User: The target is an HTH psq-type domain-containing protein from an unclassified Rathayibacter.

Target sequence: MRLSDEQKTKLAAEYAAGGNIRQLAMSWGVSREAVRSALKQQHVPVRQVVLTENQLEDAASMKTRGWSLNQLGALYGVDPKTMKARLLARAQGSE

Starting nanobody, numbered sequentially: DVQLVESGGGLVQPGGSLRLSCAASESISKDDFMAWYRQGPGEQRELVAVINGAGIALYADSVKGRFTISRDNAKNMVYLLMSNLRPEDTAVYYCNRLGRGPWGQGTQVTVSS

Structure prediction before any mutation:
Amino acid sequence: MRLSDEQKTKLAAEYAAGGNIRQLAMSWGVSREAVRSALKQQHVPVRQVVLTENQLEDAASMKTRGWSLNQLGALYGVDPKTMKARLLARAQGSE
Amino acid sequence: DVQLVESGGGLVQPGGSLRLSCAASESISKDDFMAWYRQGPGEQRELVAVINGAGIALYADSVKGRFTISRDNAKNMVYLLMSNLRPEDTAVYYCNRLGRGPWGQGTQVTVSS
């Protein structure tokens, strides 16, 4: 699905107001890549999601108890690959 | 220093419904994930449901499709709507920020025929 320039402007405004890429993709009915492309065209930098040490500890505990990377990614607003990398880095740092 | 007080528990028949409430003593940050836990007799406390500041919720497999967590930041409230209750849902239910203590007294839910 292709967004018009006006739609990209509105989408970028919703992002600036606090919307995350996953939520916007669902609400606009487009892929996350389309959302990222629209933000890039509008010169809006994508916010980096920073998880605190407490959040990483909580996520690690949930993972040990059987919660999936997909579930944790949805909860914390990061993709599953990013969640996996953050949990691995924490585990190595706690050695 | 937020205090969380659970209420709404009780005795209910299998298949019944209850709505648990959690009142916070002050504002709950949008960055705090709010959670319901439960502890059955002789069991460890387990995470039942969690909701983030954007309203994204996760559920334990044992309650998925039957329980709904929600939060009302304007009223400093967190809720757990429990439907189609089963005897194995019998437990003390606790509300807290994910991964945080201390724990309140909880609210007892007893599902018995």
């Amino acid at each position: 699905m292709r967004l018009s320039d006006e739609q990209k402007t509105k989408l970028a405004a919703e992002y600036a107001a606090g919307g995350n890429i996953r939520q916007l993709a669902m609400s606009w009915g487009v892929s996350r890549e389309a959302v990222r492309s629209a933000l890039k065209q509008q010169h809006v930098p994508v916010r980096q999601v920073v998880l605190t040490e407490n959040q990483l500890e909580d996520a690690a505990s949930m993972k040990t108890r059987g919660w999936s990377l997909n579930q944790l990614g949805a909860l914390y607003g990061v993709d599953p690959k990013t969640m996996k990398a953050r949990l691995l880095a924490r585990a190595q740092g706690s050695e | 220093d937020v205090q969380l007080v659970e209420s709404g528990g009780g005795l209910v028949q299998p298949g019944g419904s209850l709505r648990l409430s959690c009142a916070a003593s002050e504002s709950i940050s949008k960055d705090d994930f709010m959670a319901w836990y439960r502890q059955g007799p002789g069991e460890q406390r387990e995470l039942v449901a969690v909701i983030n500041g954007a309203g994204i919720a996760l559920y334990a497999d044992s309650v998925k499709g039957r329980f709904t967590i929600s939060r009302d930041n304007a009223k400093n409230m967190v809720y757990l709507l429990m439907s189609n209750l089963r005897p194995e849902d019998t437990a003390v239910y606790y509300c807290n920020r994910l991964g945080r203590g201390p724990w309140g007294q909880g609210t007892q839910v007893t599902v018995s025929s």

Reply: All structures here are computed rather than measured, and every verdict on binding is a prediction drawn from a modelled interface.

User: Would changing the binder's phenylalanine 33 to tyrosine make it better?

Reply: Probably not; predicted binding is far worse. Phe33, in CDR1, rests against the target's Leu75 and Tyr76, and with tyrosine the binder has no reliable placement. The edit adds only a hydroxyl, which can be costly to bury without a partner, but the contacts don't establish the cause. The starting design remains the running best.

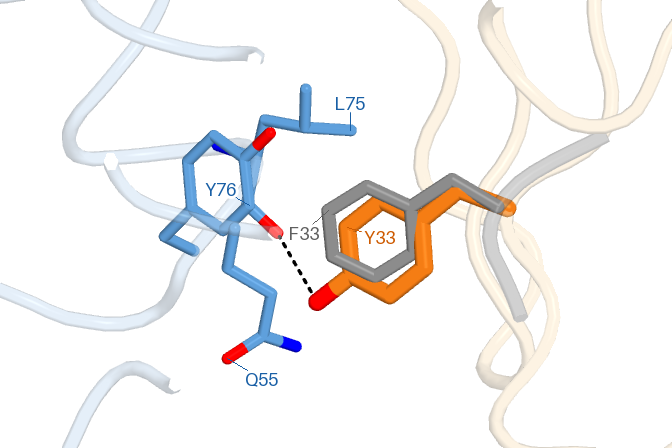
Phenylalanine 33 to tyrosine near the target's Gln55, Leu75 and Tyr76, with the old side chain gray, the new one orange and target residues blue. Here and below, any dashes link polar atoms that lie close in one sampled model; the description keeps to bonds found in a majority of the models.

User: If we swap glycine 99 to aspartate, does the binder hold on any differently?

Reply: Yes, it is predicted to lose hold. Gly99, in CDR3, only grazes the target's Asp58, and the variant's position is uncertain. Aspartate may bring two negative charges together, or restrict a loop that needs glycine's flexibility. Gly99 stays.

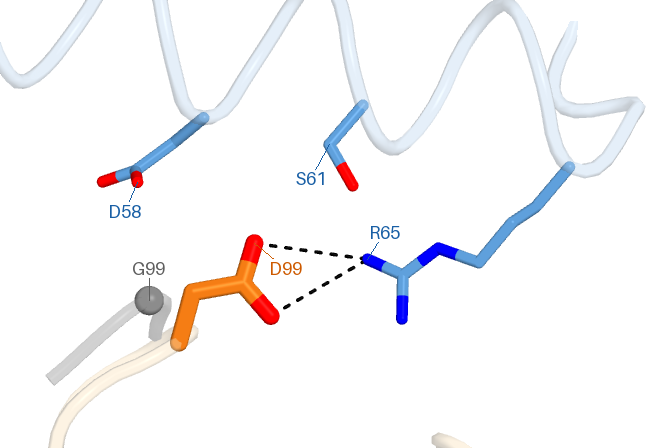
Glycine 99 to aspartate, with the target's Asp58, Ser61 and Arg65.

User: What verdict would you give lysine 30 to phenylalanine?

Reply: Favourable; predicted binding goes up. Lys30, in CDR1, has no consistent contact, whereas Phe30 lies against the target's Ala17 and the loop residues Gly18 and Gly19. Such small residues leave a surface that a flat ring can plausibly cover. CDR2 gains too: the binder's Ala54 now meets the target's Gln23, and its Ile56 meets Met26. This design becomes the running best.

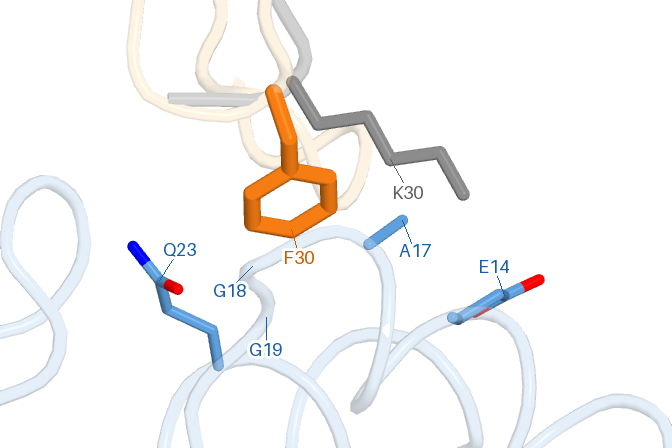
Lysine 30 to phenylalanine, the old binder overlaid on the new pose, with the target's Glu14, Ala17, Gly18, Gly19 and Gln23.

User: Does leucine 98 to tyrosine improve binding?

Reply: No, it makes predicted binding much worse. Leu98, in CDR3, sits against Asp58 and Met62 on a target helix. With tyrosine no convincing complex forms, perhaps because a long, rigid ring cannot fit where leucine does. The edit is dropped.

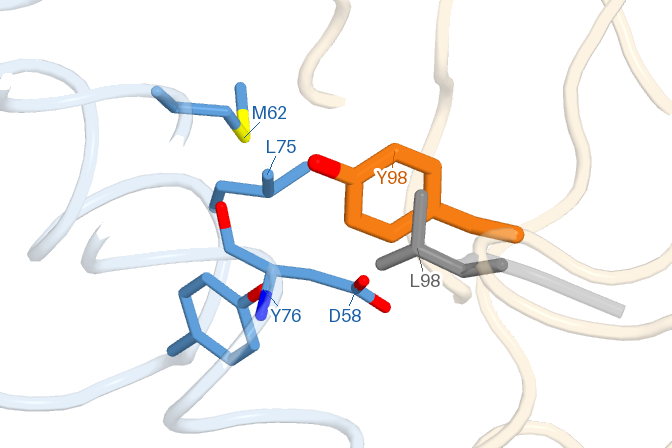
Leucine 98 to tyrosine, with the target's Asp58, Met62, Leu75 and Tyr76.

User: Would isoleucine 56 to serine make the binder better?

Reply: Probably not; it looks far worse in the predictions. Ile56, in CDR2, touches the target's Gln23, Met26 and Ala74, linking two regions distant in sequence. Small, polar serine probably cannot span them, and the variant finds no dependable pose. Ile56 stays.

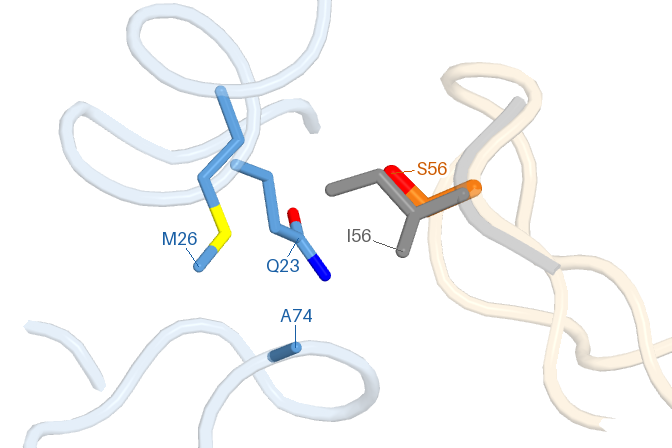
Isoleucine 56 to serine, overlaid on the earlier pose, with the target's Gln23, Met26 and Ala74.

User: If we change asparagine 52 to phenylalanine, is the hold any different?

Reply: Yes, the modelled hold is much weaker. Asn52, in CDR2, both touches the target's Leu75 and hydrogen-bonds to its backbone. A phenylalanine side chain cannot make that bond and needs more room, which may be why the binder no longer settles in place. Asn52 is kept.

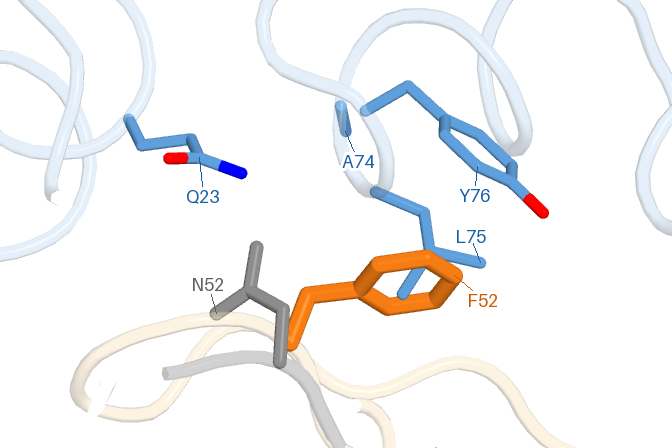
Asparagine 52 to phenylalanine, overlaid on the earlier pose, with the target's Gln23, Ala74, Leu75 and Tyr76.

User: What is your verdict on isoleucine 56 to leucine?

Reply: Unfavourable; predicted binding falls sharply. Isoleucine's contacts with the target's Gln23, Met26 and Ala74 give way to an uncertain pose. Leucine is the same size and similarly hydrophobic but branches one carbon farther from the backbone, so shape seems to matter here. The running best is unchanged.

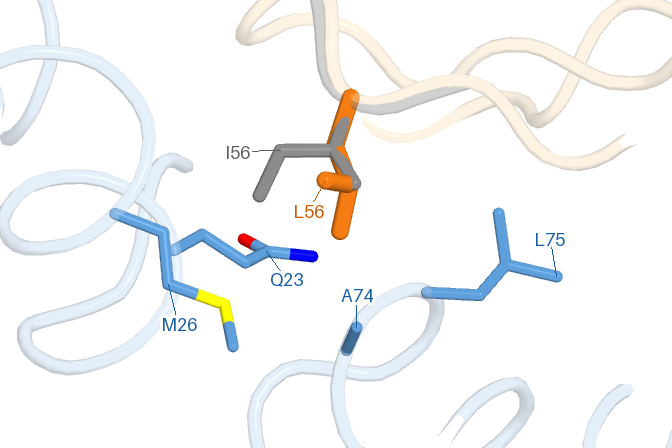
Isoleucine 56 to leucine, overlaid on the earlier pose, with the target's Gln23, Met26, Ala74 and Leu75.

User: Does valine 50 to leucine improve binding?

Reply: No, binding is expected to be far worse. Val50, in CDR2, presses on the target's Leu75, as do the binder's Phe33, Asn52 and Leu58. An extra carbon may overcrowd that cluster, and the variant cannot be placed with confidence. Val50 stays.

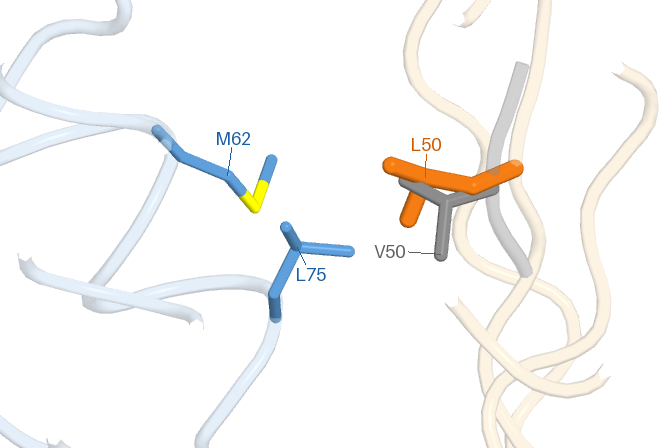
Valine 50 to leucine, with the target's Met62 and Leu75.

User: Would isoleucine 56 to tyrosine make the binder better?

Reply: Probably not; it is predicted to be worse, though less so than serine or leucine. Tyr56 still touches the target's Ala74 but gives up Gln23 and Met26. The ring apparently serves only one side of a site that isoleucine bridges, so the edit is not kept.

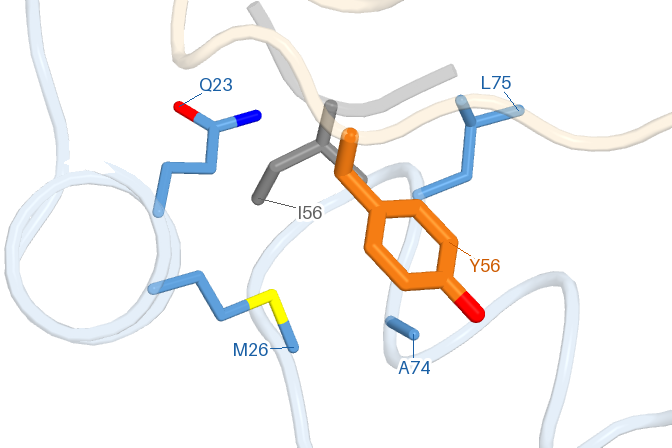
Isoleucine 56 to tyrosine, with the target's Gln23, Met26, Ala74 and Leu75.

User: If we swap valine 50 to threonine, does the binder hold on differently?

Reply: Yes, it loses much of its predicted hold and has no clear pose. Threonine has nearly valine's shape, but puts a hydroxyl in place of a methyl beside the target's hydrophobic Leu75. Together with the leucine result, this suggests the position needs to be both compact and nonpolar. Valine is retained.

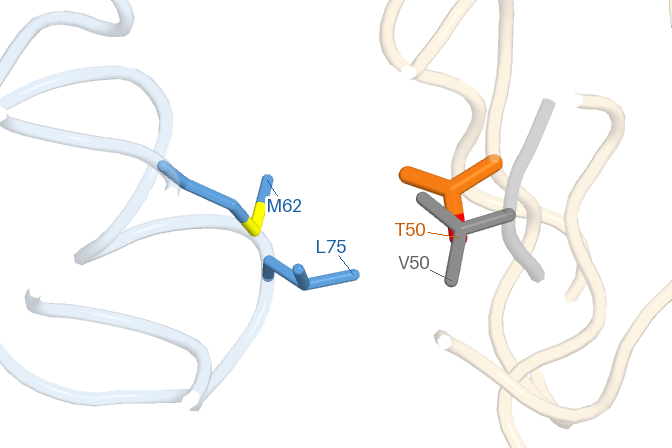
Valine 50 to threonine, with the target's Met62 and Leu75.

User: How would you judge phenylalanine 33 to aspartate?

Reply: Unfavourable; computed binding drops steeply. The ring that covers the target's Leu75 and Tyr76 is gone, and no trustworthy pose remains. A short, charged side chain probably covers little of this patch and is costly to pull out of water. The edit is discarded.

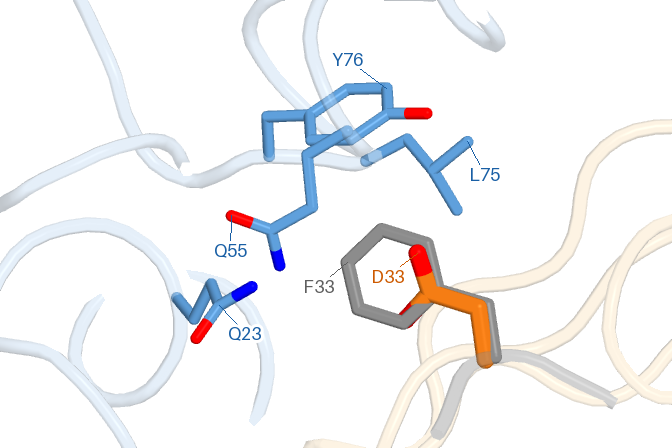
Phenylalanine 33 to aspartate, overlaid on the earlier pose, with the target's Gln23, Gln55, Leu75 and Tyr76.

User: Does leucine 98 to asparagine improve binding?

Reply: No, the prediction is far worse. Leucine's packing against the target's Asp58 and Met62 is replaced by an unsettled pose. Asparagine is close to leucine in size, so its polar amide is the likely difficulty, being a poor partner for methionine. Leu98 stays.

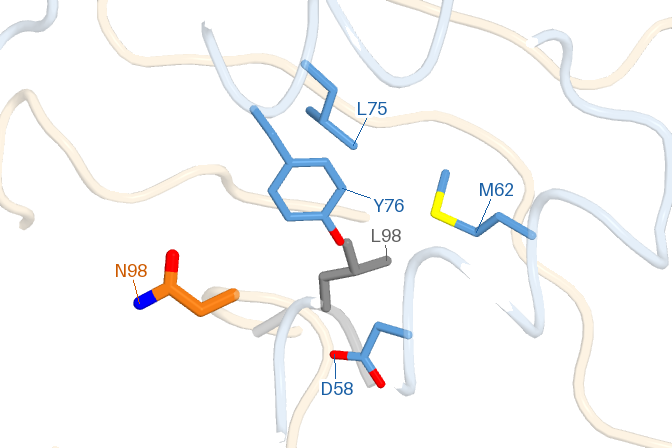
Leucine 98 to asparagine, with the target's Asp58, Met62, Leu75 and Tyr76.

User: Would leucine 98 to proline make the binder better?

Reply: Probably not; modelled binding is much worse, with no reliable placement. Proline is nonpolar, but its ring folds back onto the backbone, so it may fall short of the target's Asp58 and Met62 and could also distort CDR3. The running best keeps leucine.

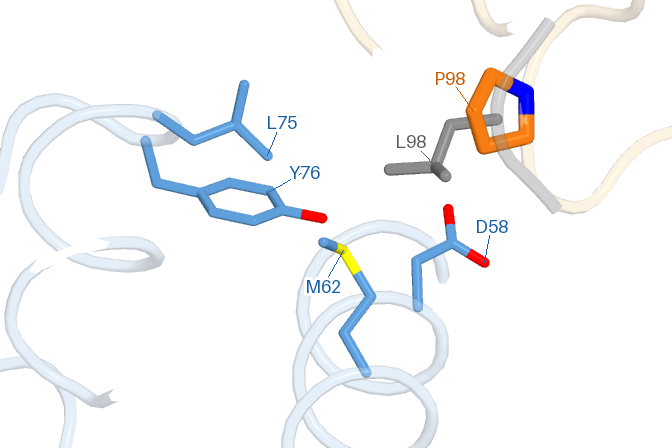
Leucine 98 to proline, overlaid on the earlier pose, with the target's Asp58, Met62, Leu75 and Tyr76.

User: If we change arginine 100 to phenylalanine, does the hold change?

Reply: Yes, it is predicted to weaken greatly. Arg100, in CDR3, touches the target's Asn54 and forms a salt bridge with Asp58. Phenylalanine has no charge to offer this acidic spot, which may explain why the pose becomes uncertain. Arg100 is kept.

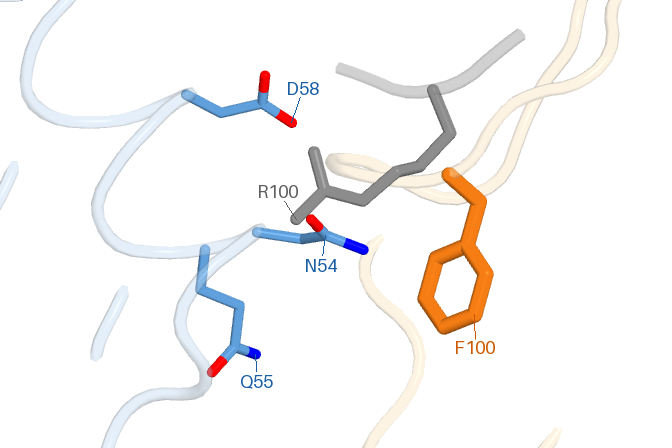
Arginine 100 to phenylalanine, with the target's Asn54, Gln55 and Asp58.

User: What verdict would you give phenylalanine 33 to tyrosine on the current running best?

Reply: Favourable; predicted binding rises. Tyr33 keeps the ring contacts with the target's Leu75 and Tyr76 and adds a hydrogen bond to Gln23. The only difference from the earlier tyrosine design is the binder's Phe30, which brought CDR2 into contact with Gln23 and Met26. It plausibly seats the binder so that the hydroxyl now has a partner. This is the new running best, carrying Phe30 and Tyr33.

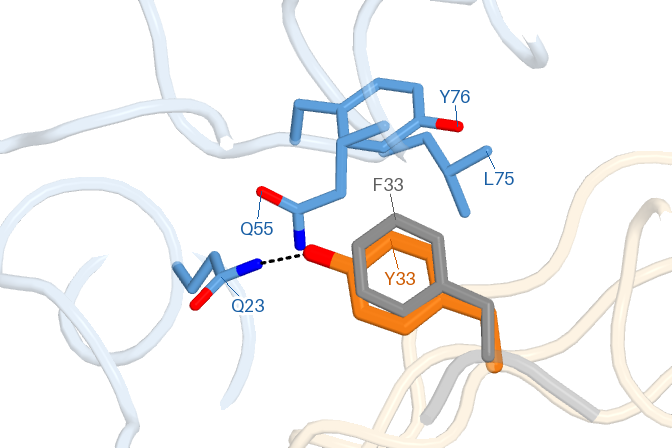
Phenylalanine 33 to tyrosine, with the target's Gln23, Gln55, Leu75 and Tyr76.

User: Does leucine 98 to tryptophan improve binding?

Reply: No, it makes expected binding far worse. Leucine fits against the target's Asp58 and Met62, while the tryptophan design has no convincing pose. As with tyrosine here, the ring is probably too bulky, however much hydrophobic surface it offers. Leu98 remains.

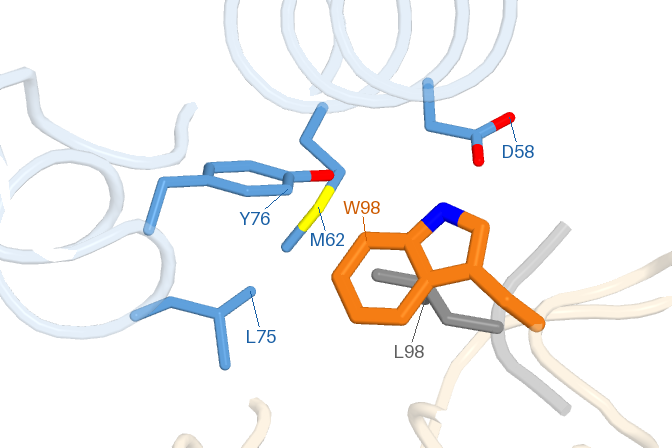
Leucine 98 to tryptophan, with the target's Asp58, Met62, Leu75 and Tyr76.

User: Would alanine 54 to valine make the binder better?

Reply: Probably, yes; predicted binding improves. Ala54, in CDR2, touches only the target's Gln23. Val54 keeps that contact and also reaches Ser27, one turn along the same helix, so its two extra methyl groups seem to fill available space. It joins Phe30 and Tyr33 in the running best.

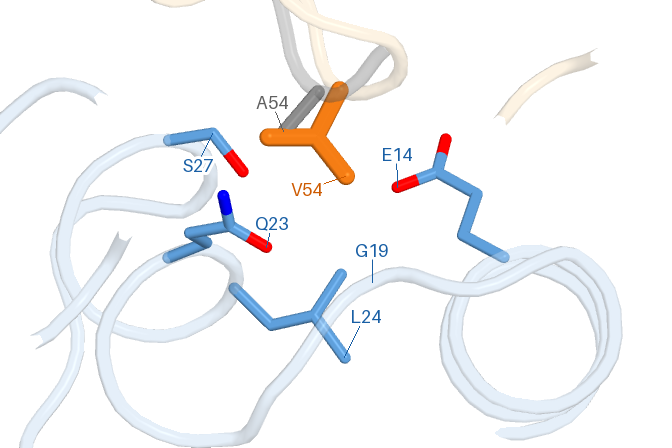
Alanine 54 to valine, with the target's Glu14, Gly19, Gln23, Leu24 and Ser27.

User: If we swap asparagine 52 to lysine, does the binder hold on any differently?

Reply: Yes, its predicted hold is far weaker, and its placement is doubtful. Asn52 touches the target's Leu75 and bonds to its backbone. Lysine can donate hydrogen bonds too, but is probably too long for this geometry and brings a charge into close quarters. Asn52 stays.

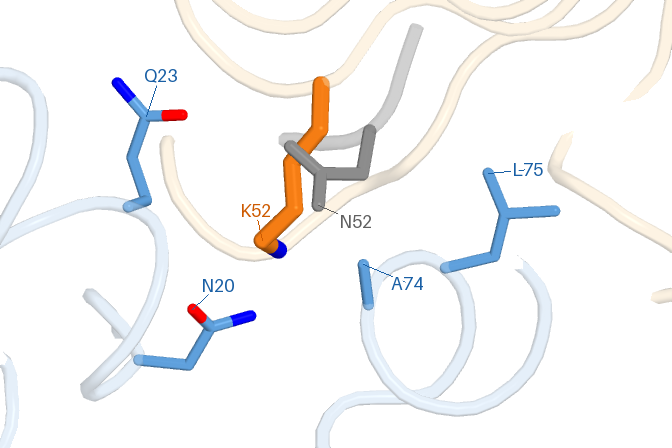
Asparagine 52 to lysine, with the target's Asn20, Gln23, Ala74 and Leu75.

User: Which design is best overall?

Reply: The one combining lysine 30 to phenylalanine, phenylalanine 33 to tyrosine and alanine 54 to valine. It is predicted to bind far better than the start, with a confidently modelled interface.

Final sequence: DVQLVESGGGLVQPGGSLRLSCAASESISFDDYMAWYRQGPGEQRELVAVINGVGIALYADSVKGRFTISRDNAKNMVYLLMSNLRPEDTAVYYCNRLGRGPWGQGTQVTVSS

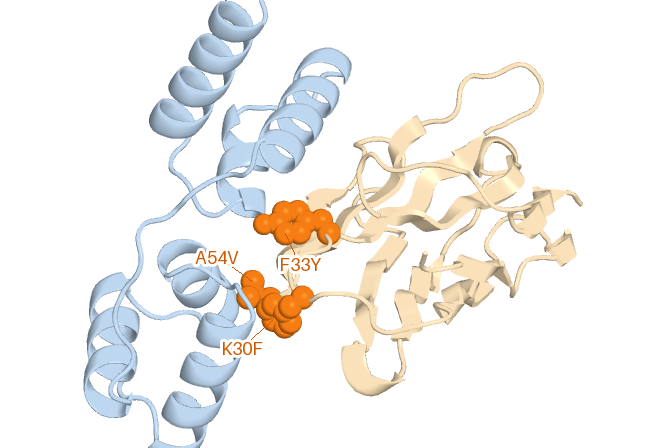
The final complex, with the target pale blue, the binder pale orange and side chains that differ from the start as orange spheres.

User: What does this target want from a binder?

Reply: The predictions favour a snug, mostly nonpolar fit around the target's Leu75. The binder supplies an aromatic ring at 33, a compact valine at 50, and Asn52 for the backbone hydrogen bond. Beside them, Leu98 meets the target's Asp58 and Met62. The binder's Leu47, Leu58 and Ala60 all touch the target's Trp67, though no edit tests them.

The predicted gains come from extending onto the target's stretch from Glu14 to Ser27. The binder's Phe30 ends up against Glu14 and Ala17, Val54 against Gln23 and Ser27, and Ile56 against Gln23 and Met26. Tyr33 bonds to Gln23, but is favoured only with Phe30 present, so an edit's value can depend on its neighbours.

The predictions argue against extra bulk or polarity at binder positions 50 and 98, proline at 98, aspartate at 33, and long or bulky replacements for Asn52. At 56, even leucine is no substitute for isoleucine. Near the target's Asp58, they favour glycine over aspartate at 99 and arginine over phenylalanine at 100, although the arginine's salt bridge is not among the final design's modelled contacts.